The target was geranyl diphosphate 2-C-methyltransferase from Saccharopolyspora erythraea.

Target sequence: MTKSIHENGTAASVYQGSIAEYWNQEANPVNLELGEVDGYFHHHYGIGEPDWSVVEGDAATSHERTTRELHRLETWQAEFLLDHLGGVEPEHRIMDAGCGRGGSSFMAHERFGCSVEGVSLSRKQVDFANAQARERGVADKVAFHQLNMLDTGFDTASMRAIWNNESTMYVDLHDLFAEHSRLLARGGRYVTITGCYNDVYGLPSRAVSTINAHYICDIHPRSGYFRAMAANRLVPCAVVDLTEATVPYWRLRAKSPLATGIEETFIEAYTSGSFQYLLIAADRV

Starting minibinder: GNLIISIFVRVPERQLLRLIAYADNDVDLIIDHLENLLKMLRKVQAMIENDDDDDDEDKELVKELIKEARELLREARAAADGDDGFRRRRRR

The predicted pose of the binder on its target:
């Protein structure tokens, strides 16, 4: 139904617009600046070892150098996720769940030649991403939708692959994976990259609870992903611990003009025990 | 009901249920989590109060979650001071 916040004049749309606008504003200053480097806008973090020489040298170019390097790390994180989608062919259709401004969706289309459906609650993100699809000349293959990823309305078994790149922390995992499982064709692939805590060690640190309160999110226990996958015909085929790989991103960001103050909380969370940054790939059976 | 708000109400609800199930041998960490949970609940409450079309059930649920989180925080603080009862009172 199109009674969402993108239609002016519905009484419900004002508040729904405010929530969507909040996510755009609160999530975006770093991500928007990083996306300006090459026009690929991401709404996730980075992995990999920085070229640390970017924090040395002339102060007049420090902002540009660190921005480019942070963007390289977030691009590599997206490439690493796409490496795990399996055999995606040009006739396939795939879904970017929680697509942001579409960076990974465009990268996926460029890599595989396939159709991509991006899903976000934010009208501003969706409008931006669709405008980019038109400007890039790919709107016939790459489209973005203001939809709830828990109930998308796409046909059963219509997707070859689906991913969540840091977009699972505010939803119930059983509900999410039930919709993903319905959408995936048999033999299809699901991939997520997410922070989670290894609940074998109990509750995570105060730093993790601070992150939750800051973003109004629910960082899930690690076991929750595997239980919800098992309940929904998703069988893990890879689990990759990216924790050591993402800490340098946060250290570089903390040293950059893009720092917001949250970087030390993420560093503390990742270095003080059970909090992990994981890629999980699973097959739909 | 407002689906976006219902999603945000479920976030702190899931966290509170998880904390209720926690064993009490790390009460200082439970206090930290409850303090942050109350900060989150106040943000969600403000979102609901700014929306004329909110589900009355969501409004009441958020009020109940705040009350329960405050009660648990009081009990956890008492237990941290050596007072009785935090573990016994978390039974459902």
């Amino acid at each position: 139904m199109t009674k969402s916040i993108h239609e002016n004049g519905t009484a419900a749309s004002v508040y729904q617009g405010s929530i969507a606008e909040y996510w755009n504003q609160e999530a975006n200053p770093v991500n928007l600046e990083l996306g300006e480097v090459d026009g690929y806008f991401h709404h996730h973090y980075g992995i990999g070892e920085p070229d640390w020489s970017v924090v040395e040298g002339d102060a007049a170019t420090s902002h540009e150098r660190t921005t480019r390097e942070l963007h390289r790390l977030e691009t590599w994180q997206a490439e690493f996720l796409l490496d795990h989608l399996g055999g995606v062919e040009p006739e396939h259709r795939i879904m970017d769940a929680g697509c942001g401004r579409g960076g990974s969706s465009f990268m996926a289309h460029e890599r595989f030649g396939c159709s991509v459906e991006g899903v976000s609650l934010s009208r501003k993100q969706v409008d931006f991403a669709n405008a980019q699809a038109r400007e890039r000349g790919v709107a016939d293959k790459v489209a973005f939708h203001q939809l709830n990823m828990l109930d998308t309305g796409f046909d059963t078994a219509s997707m070859r692959a689906i991913w969540n790149n840091e977009s699972t922390m505010y939803v119930d995992l059983h509900d999410l994976f039930a919709e993903h499982s319905r959408l995936l064709a048999r033999g299809g692939r699901y991939v997520t990259i997410t922070g989670c805590y290894n609940d074998v060690y109990g509750l995570p640190s105060r730093a993790v609870s601070t992150i939750n309160a800051h973003y109004i999110c629910d960082i899930h226990p690690r076991s929750g992903y595997f239980r919800a996958m098992a309940a929904n015909r998703l069988v893990p085929c890879a689990v990759v611990d990216l924790t050591e790989a993402t800490v340098p991103y946060w250290r570089l960001r903390a040293k950059s003009p893009l720092a917001t103050g949250i970087e030390e909380t993420f560093i503390e969370a990742y270095t003080s025990g059970s909090f992990q940054y994981l890629l999980i790939a699973a097959d739909r059976v | 009901g407002n689906l976006i708000i219902s999603i945000f109400v479920r976030v702190p609800e899931r966290q509170l249920l998880r904390l209720i199930a926690y064993a009490d041998n790390d009460v200082d960490l439970i206090i930290d989590h409850l303090e942050n949970l109350l900060k989150m609940l106040r943000k969600v409450q403000a979102m609901i109060e700014n929306d004329d079309d909110d589900d009355d059930e969501d409004k009441e649920l958020v009020k109940e979650l705040i009350k329960e989180a405050r009660e648990l925080l009081r009990e956890a603080r008492a237990a941290a001071d050596g007072d009785d009862g935090f573990r016994r009172r978390r039974r459902r």

All structures and binding outcomes described here were computed, not measured.

## Design 1

The binder received R to Y at position 14, I to V at 30 and M to G at 40. R14 had touched target V171 and formed a salt bridge with D218, I30 had grazed target L203, and M40 had rested against target N212, A213 and I216.

Predicted affinity decreased sharply, and the starting design remained the parent. No reliable complex emerged, but losing both a salt bridge and a large nonpolar side chain could explain the drop.

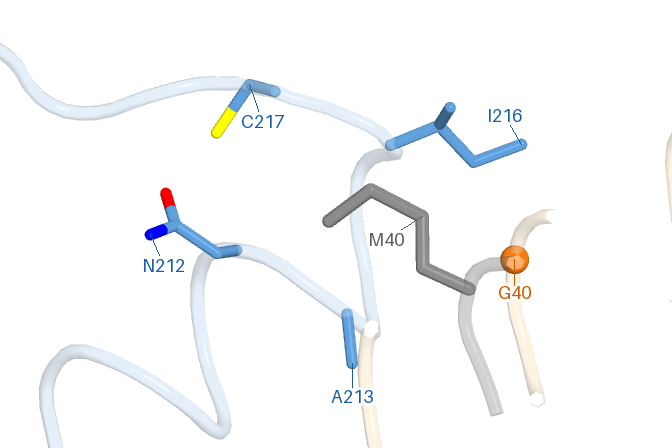
M to G at position 40, overlaid on the parent's pose, with the old residue gray, the new orange, and target N212, A213 and I216 blue. Dashes in these pictures mark polar contacts in a single prediction; only those that persist from model to model count as bonds in the text.

## Design 2

Q to E at position 15 accompanied K to R at 43. Q15 had contacted target N212 and D218 and hydrogen-bonded to the C217 backbone. K43 had touched target I216 and hydrogen-bonded to the backbone of A213 and H214.

The pair was predicted to be deleterious and was dropped. R43 kept the lysine's contacts and added a salt bridge to target E26, but E15 put negative charge beside target D218, where repulsion may have outweighed that gain.

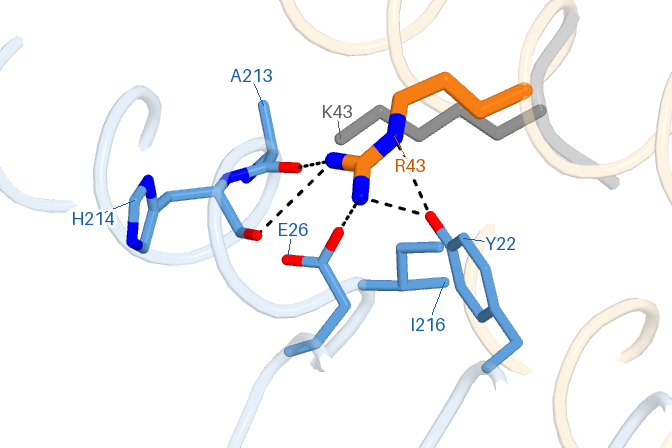
K to R at position 43, with target E26, A213, H214 and I216.

## Design 3

The mutations were H to N at position 33 and M to L at 47, both in helix 2. H33 had touched target P204 and S209, hydrogen-bonding to the P204 backbone, while M47 had leaned on target I216.

Predicted affinity increased, making this the parent. N33 preserved the backbone bond, and L47 met target I19 and Y22. Leucine may have suited that nonpolar surface, though neither mutation was tested alone.

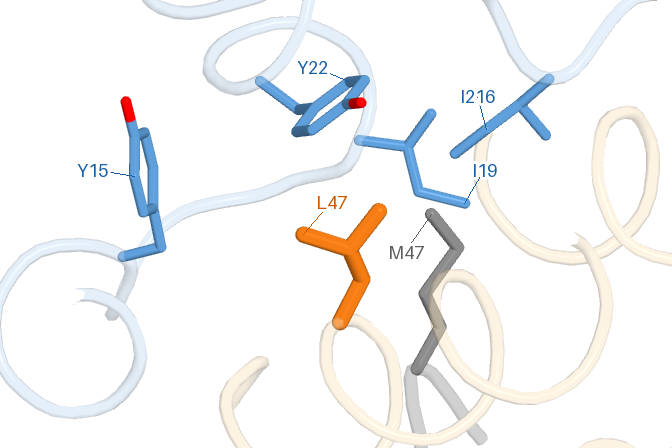
M to L at position 47, with target I19, Y22 and I216.

## Design 4

D to S at position 32 was paired with L to I at 47. D32 had formed a salt bridge with target R206, and L47 had contacted target I19 and Y22.

The result was predicted to be neutral, so the parent stayed. S32 touched target R206 without the bridge, and I47 retained only target I19. A new hydrogen bond from binder R18 to target Y197 perhaps offset these losses.

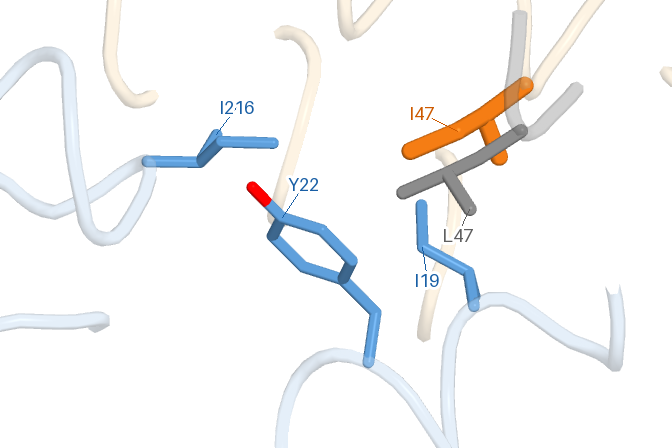
L to I at position 47, with target I19 and Y22.

## Design 5

This design combined R to M at position 14 with N to A at 33. R14 had engaged target V171, D218 and the Y170 backbone, while N33 had hydrogen-bonded to the target's P204 backbone.

Predicted affinity decreased steeply, and neither mutation was kept. The binder could not be placed reliably. Both replacements were nonpolar, so polar anchors were probably lost from helices 1 and 2 at once.

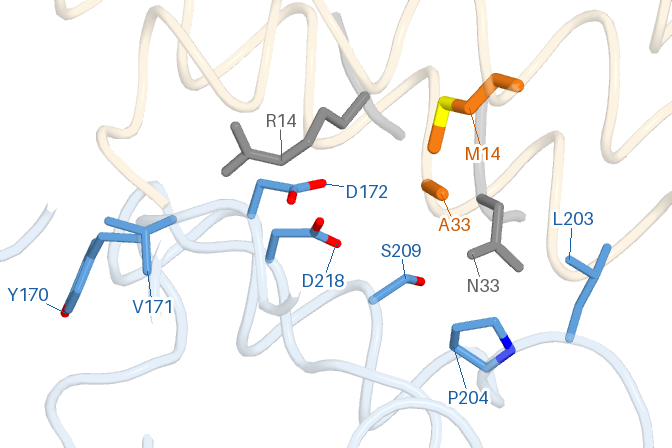
R to M at position 14 and N to A at 33, overlaid on the parent's pose, with target Y170, P204 and D218.

## Design 6

N to L at position 36 came with N to Q at 50. N36 had hydrogen-bonded to target S209 and T210 and touched A213, whereas N50 had only brushed target Y15.

The combination, predicted to be deleterious, was discarded. L36 lay against target S209 and T210 but could not bond to their hydroxyls. New hydrogen bonds, from Q50 to the target's Y15 backbone and from binder N33 to target S209, apparently did not compensate.

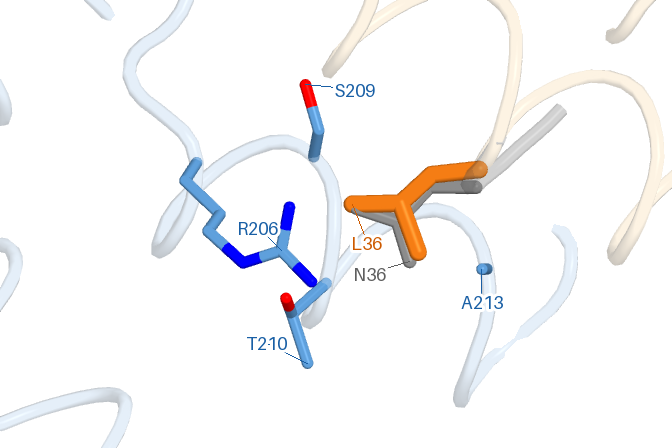
N to L at position 36, with target S209, T210 and A213.

## Design 7

Next came F to M at position 8 and V to A at 44. F8 had nestled among target I19, W23 and Y170, and V44 had touched target I216.

A large decrease in predicted affinity left the parent in place. M8 contacted target Y22 and I216 instead, and A44 made no lasting contact. Losing an aromatic ring and shortening the valine probably left this hydrophobic region poorly filled.

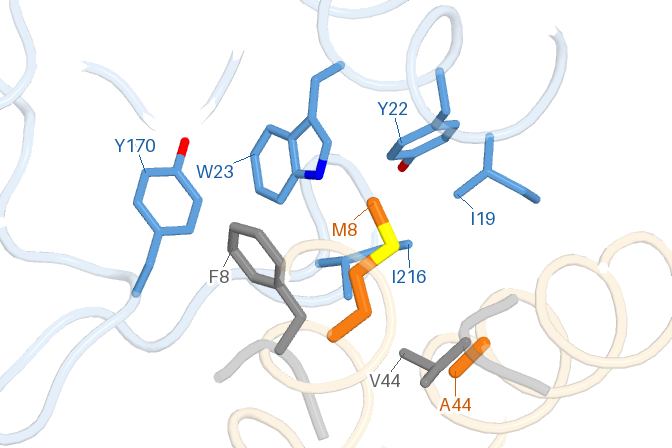
F to M at position 8 and V to A at 44, with target W23, Y170 and I216.

## Design 8

R to K at position 18 was combined with V to Y at 44. R18 had formed a salt bridge with target D218, while V44 had sat against target I216.

These mutations were predicted to be strongly deleterious and were dropped. K18 kept the bridge and binder Q15 gained a hydrogen bond to target D218, but the binder shifted, and Y44 only skimmed target Y15 and I216. Together with design 7, this suggested that position 44 favored valine's size, although neither design isolated it.

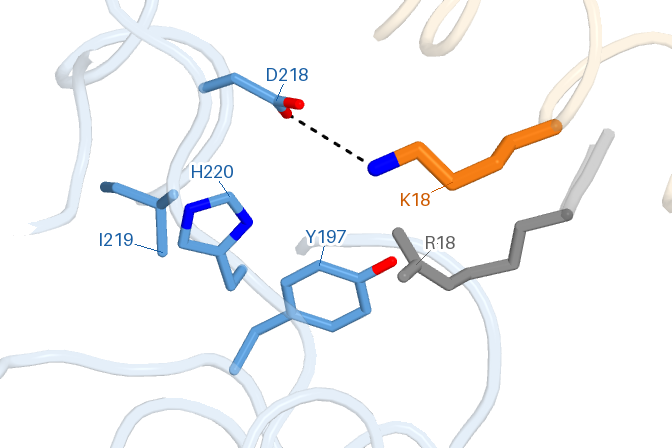
R to K at position 18, with target Y197 and D218.

## Design 9

The binder received Q to I at position 15 and A to V at 46. Q15 had touched target D218 and hydrogen-bonded to the C217 backbone; A46 had no persistent target contact.

Predicted affinity increased, and both mutations entered the parent. I15 lay against target D218 without the backbone bond, while V46 stayed off the interface. The contacts alone did not explain the gain.

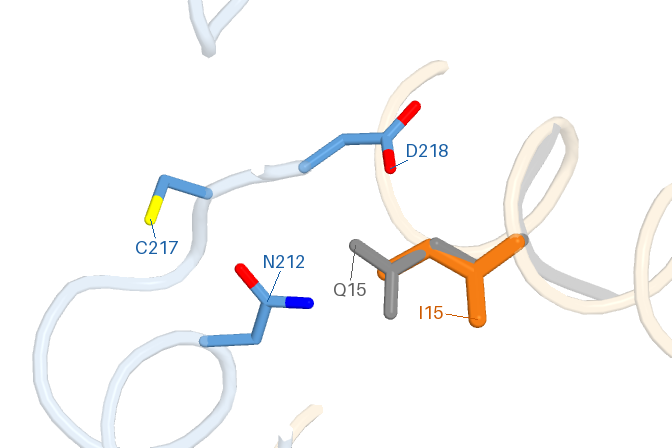
Q to I at position 15, with target N212, C217 and D218.

## Design 10

R to G at position 42 accompanied R to E at 70, in helices 2 and 3 respectively. Neither arginine had consistently touched the target.

Predicted affinity was essentially unchanged, and the parent stayed. Binder L47 gained contact with target S18, but the new residues remained off the interface, which probably explained the tolerance.

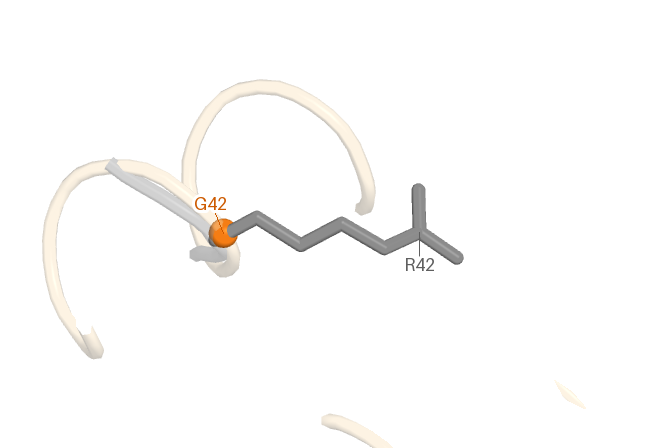
R to G at position 42, with no target residue nearby.

## Design 11

The mutations were D to G at position 32 and K to P at 43. D32 had paired with target R206, and K43 had engaged target I216 and the backbone of A213 and H214.

Predicted to be severely deleterious, the design was set aside. No dependable binding pose was found. Beyond removing those side chains, flexible glycine and helix-breaking proline may have destabilized helix 2.

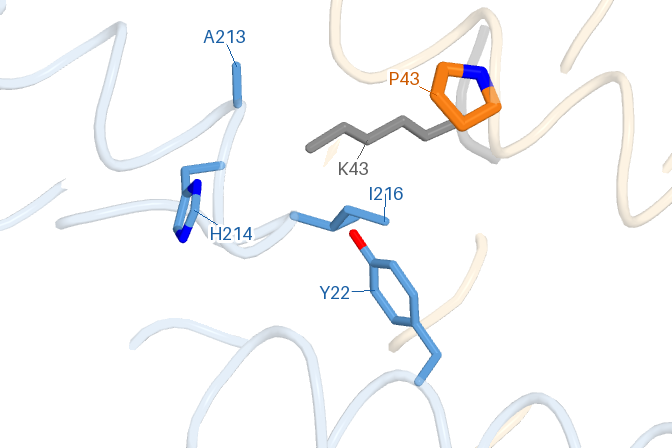
K to P at position 43, overlaid on the parent's pose, with target A213, H214 and I216.

## Design 12

Helix 1 received L to P at position 3, I to M at 7 and F to Y at 8. In the parent, L3 had grazed target L121, I7 had touched target Y170, and F8 had contacted target I19, Y22, W23 and I216.

The set was predicted to be beneficial and was carried forward. P3 still grazed target L121, M7 spanned target L121 and Y170, and Y8 met target W23, Y170 and I216. Binder I4 gained target S122 and binder L47 gained target W23, while binder I5 lost target I19. Better overall packing was a plausible cause, and proline is generally tolerated in a helix's first turn.

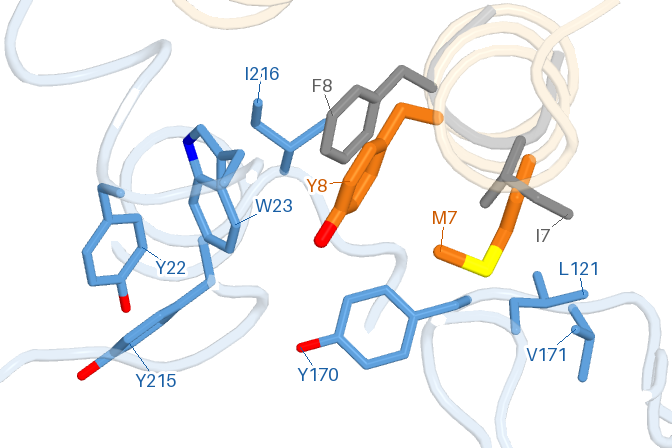
F to Y at position 8 and I to M at 7, with target W23, L121, Y170 and I216.

## Design 13

R to G at position 42 was paired with E to D at 49. Neither original residue had made stable contact with the target.

The pair was predicted to be neutral and was not retained. Both replacements stayed off the interface, and binder L47 lost contact with target I19 at little apparent cost.

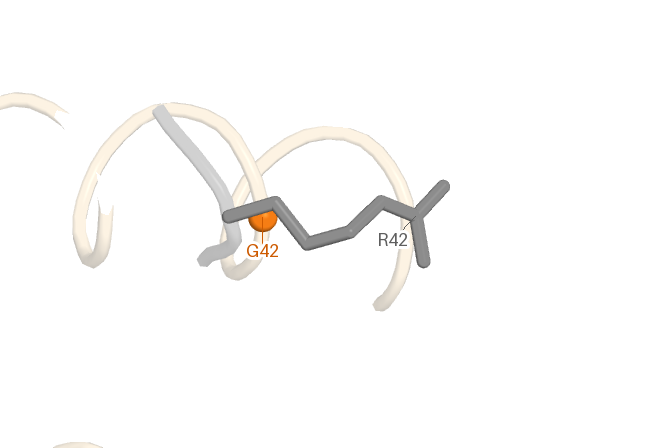
R to G at position 42, with no target residue close enough to show.

## Design 14

G to S at position 1 came with R to E at 70. Neither site had steadily engaged the target.

Predicted affinity held about level, leaving the parent unchanged. The new residues also found no lasting partners on the target, the likely reason they mattered little.

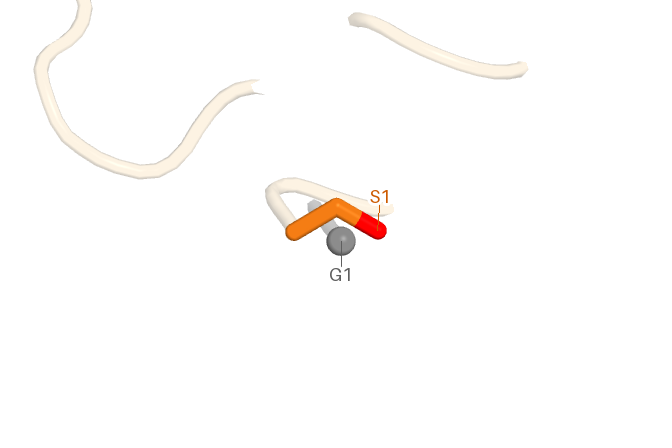
G to S at position 1, with no target residue in range.

## What the predictions favored

Design 12 was the best overall, with predicted affinity far above the start. It carried P3, M7, Y8, I15, N33, V46 and L47.

Final sequence: GNPIISMYVRVPERILLRLIAYADNDVDLIIDNLENLLKMLRKVQVLIENDDDDDDEDKELVKELIKEARELLREARAAADGDDGFRRRRRR

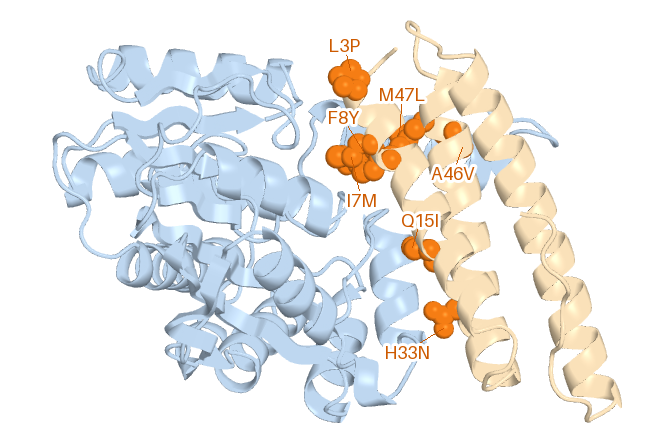
The final complex, with the target pale blue, the binder pale orange and mutated side chains as orange spheres.

The predictions favored hydrophobic packing, with an aromatic ring at binder position 8 and nonpolar side chains at 4, 7, 11, 40, 44 and 47 covering target I19, W23, L121, Y170 and I216. Binder L19, Y22 and L29 covered target L203.

Around this packing, they favored arginines at binder positions 14 and 18 near target V171 and D218, isoleucine at 15, and hydrogen-bonding side chains at 33, 36 and 43. Binder D32 and E35 paired with target R206, although the D32 bridge appeared dispensable.

Because mutations came in groups, individual roles remained inferences. The patterns to avoid were negative charge beside target D218, loss of binder R14 or N36, loss of the ring at 8, a much smaller or larger residue at 44, and glycine or proline on the contacting face of helix 2.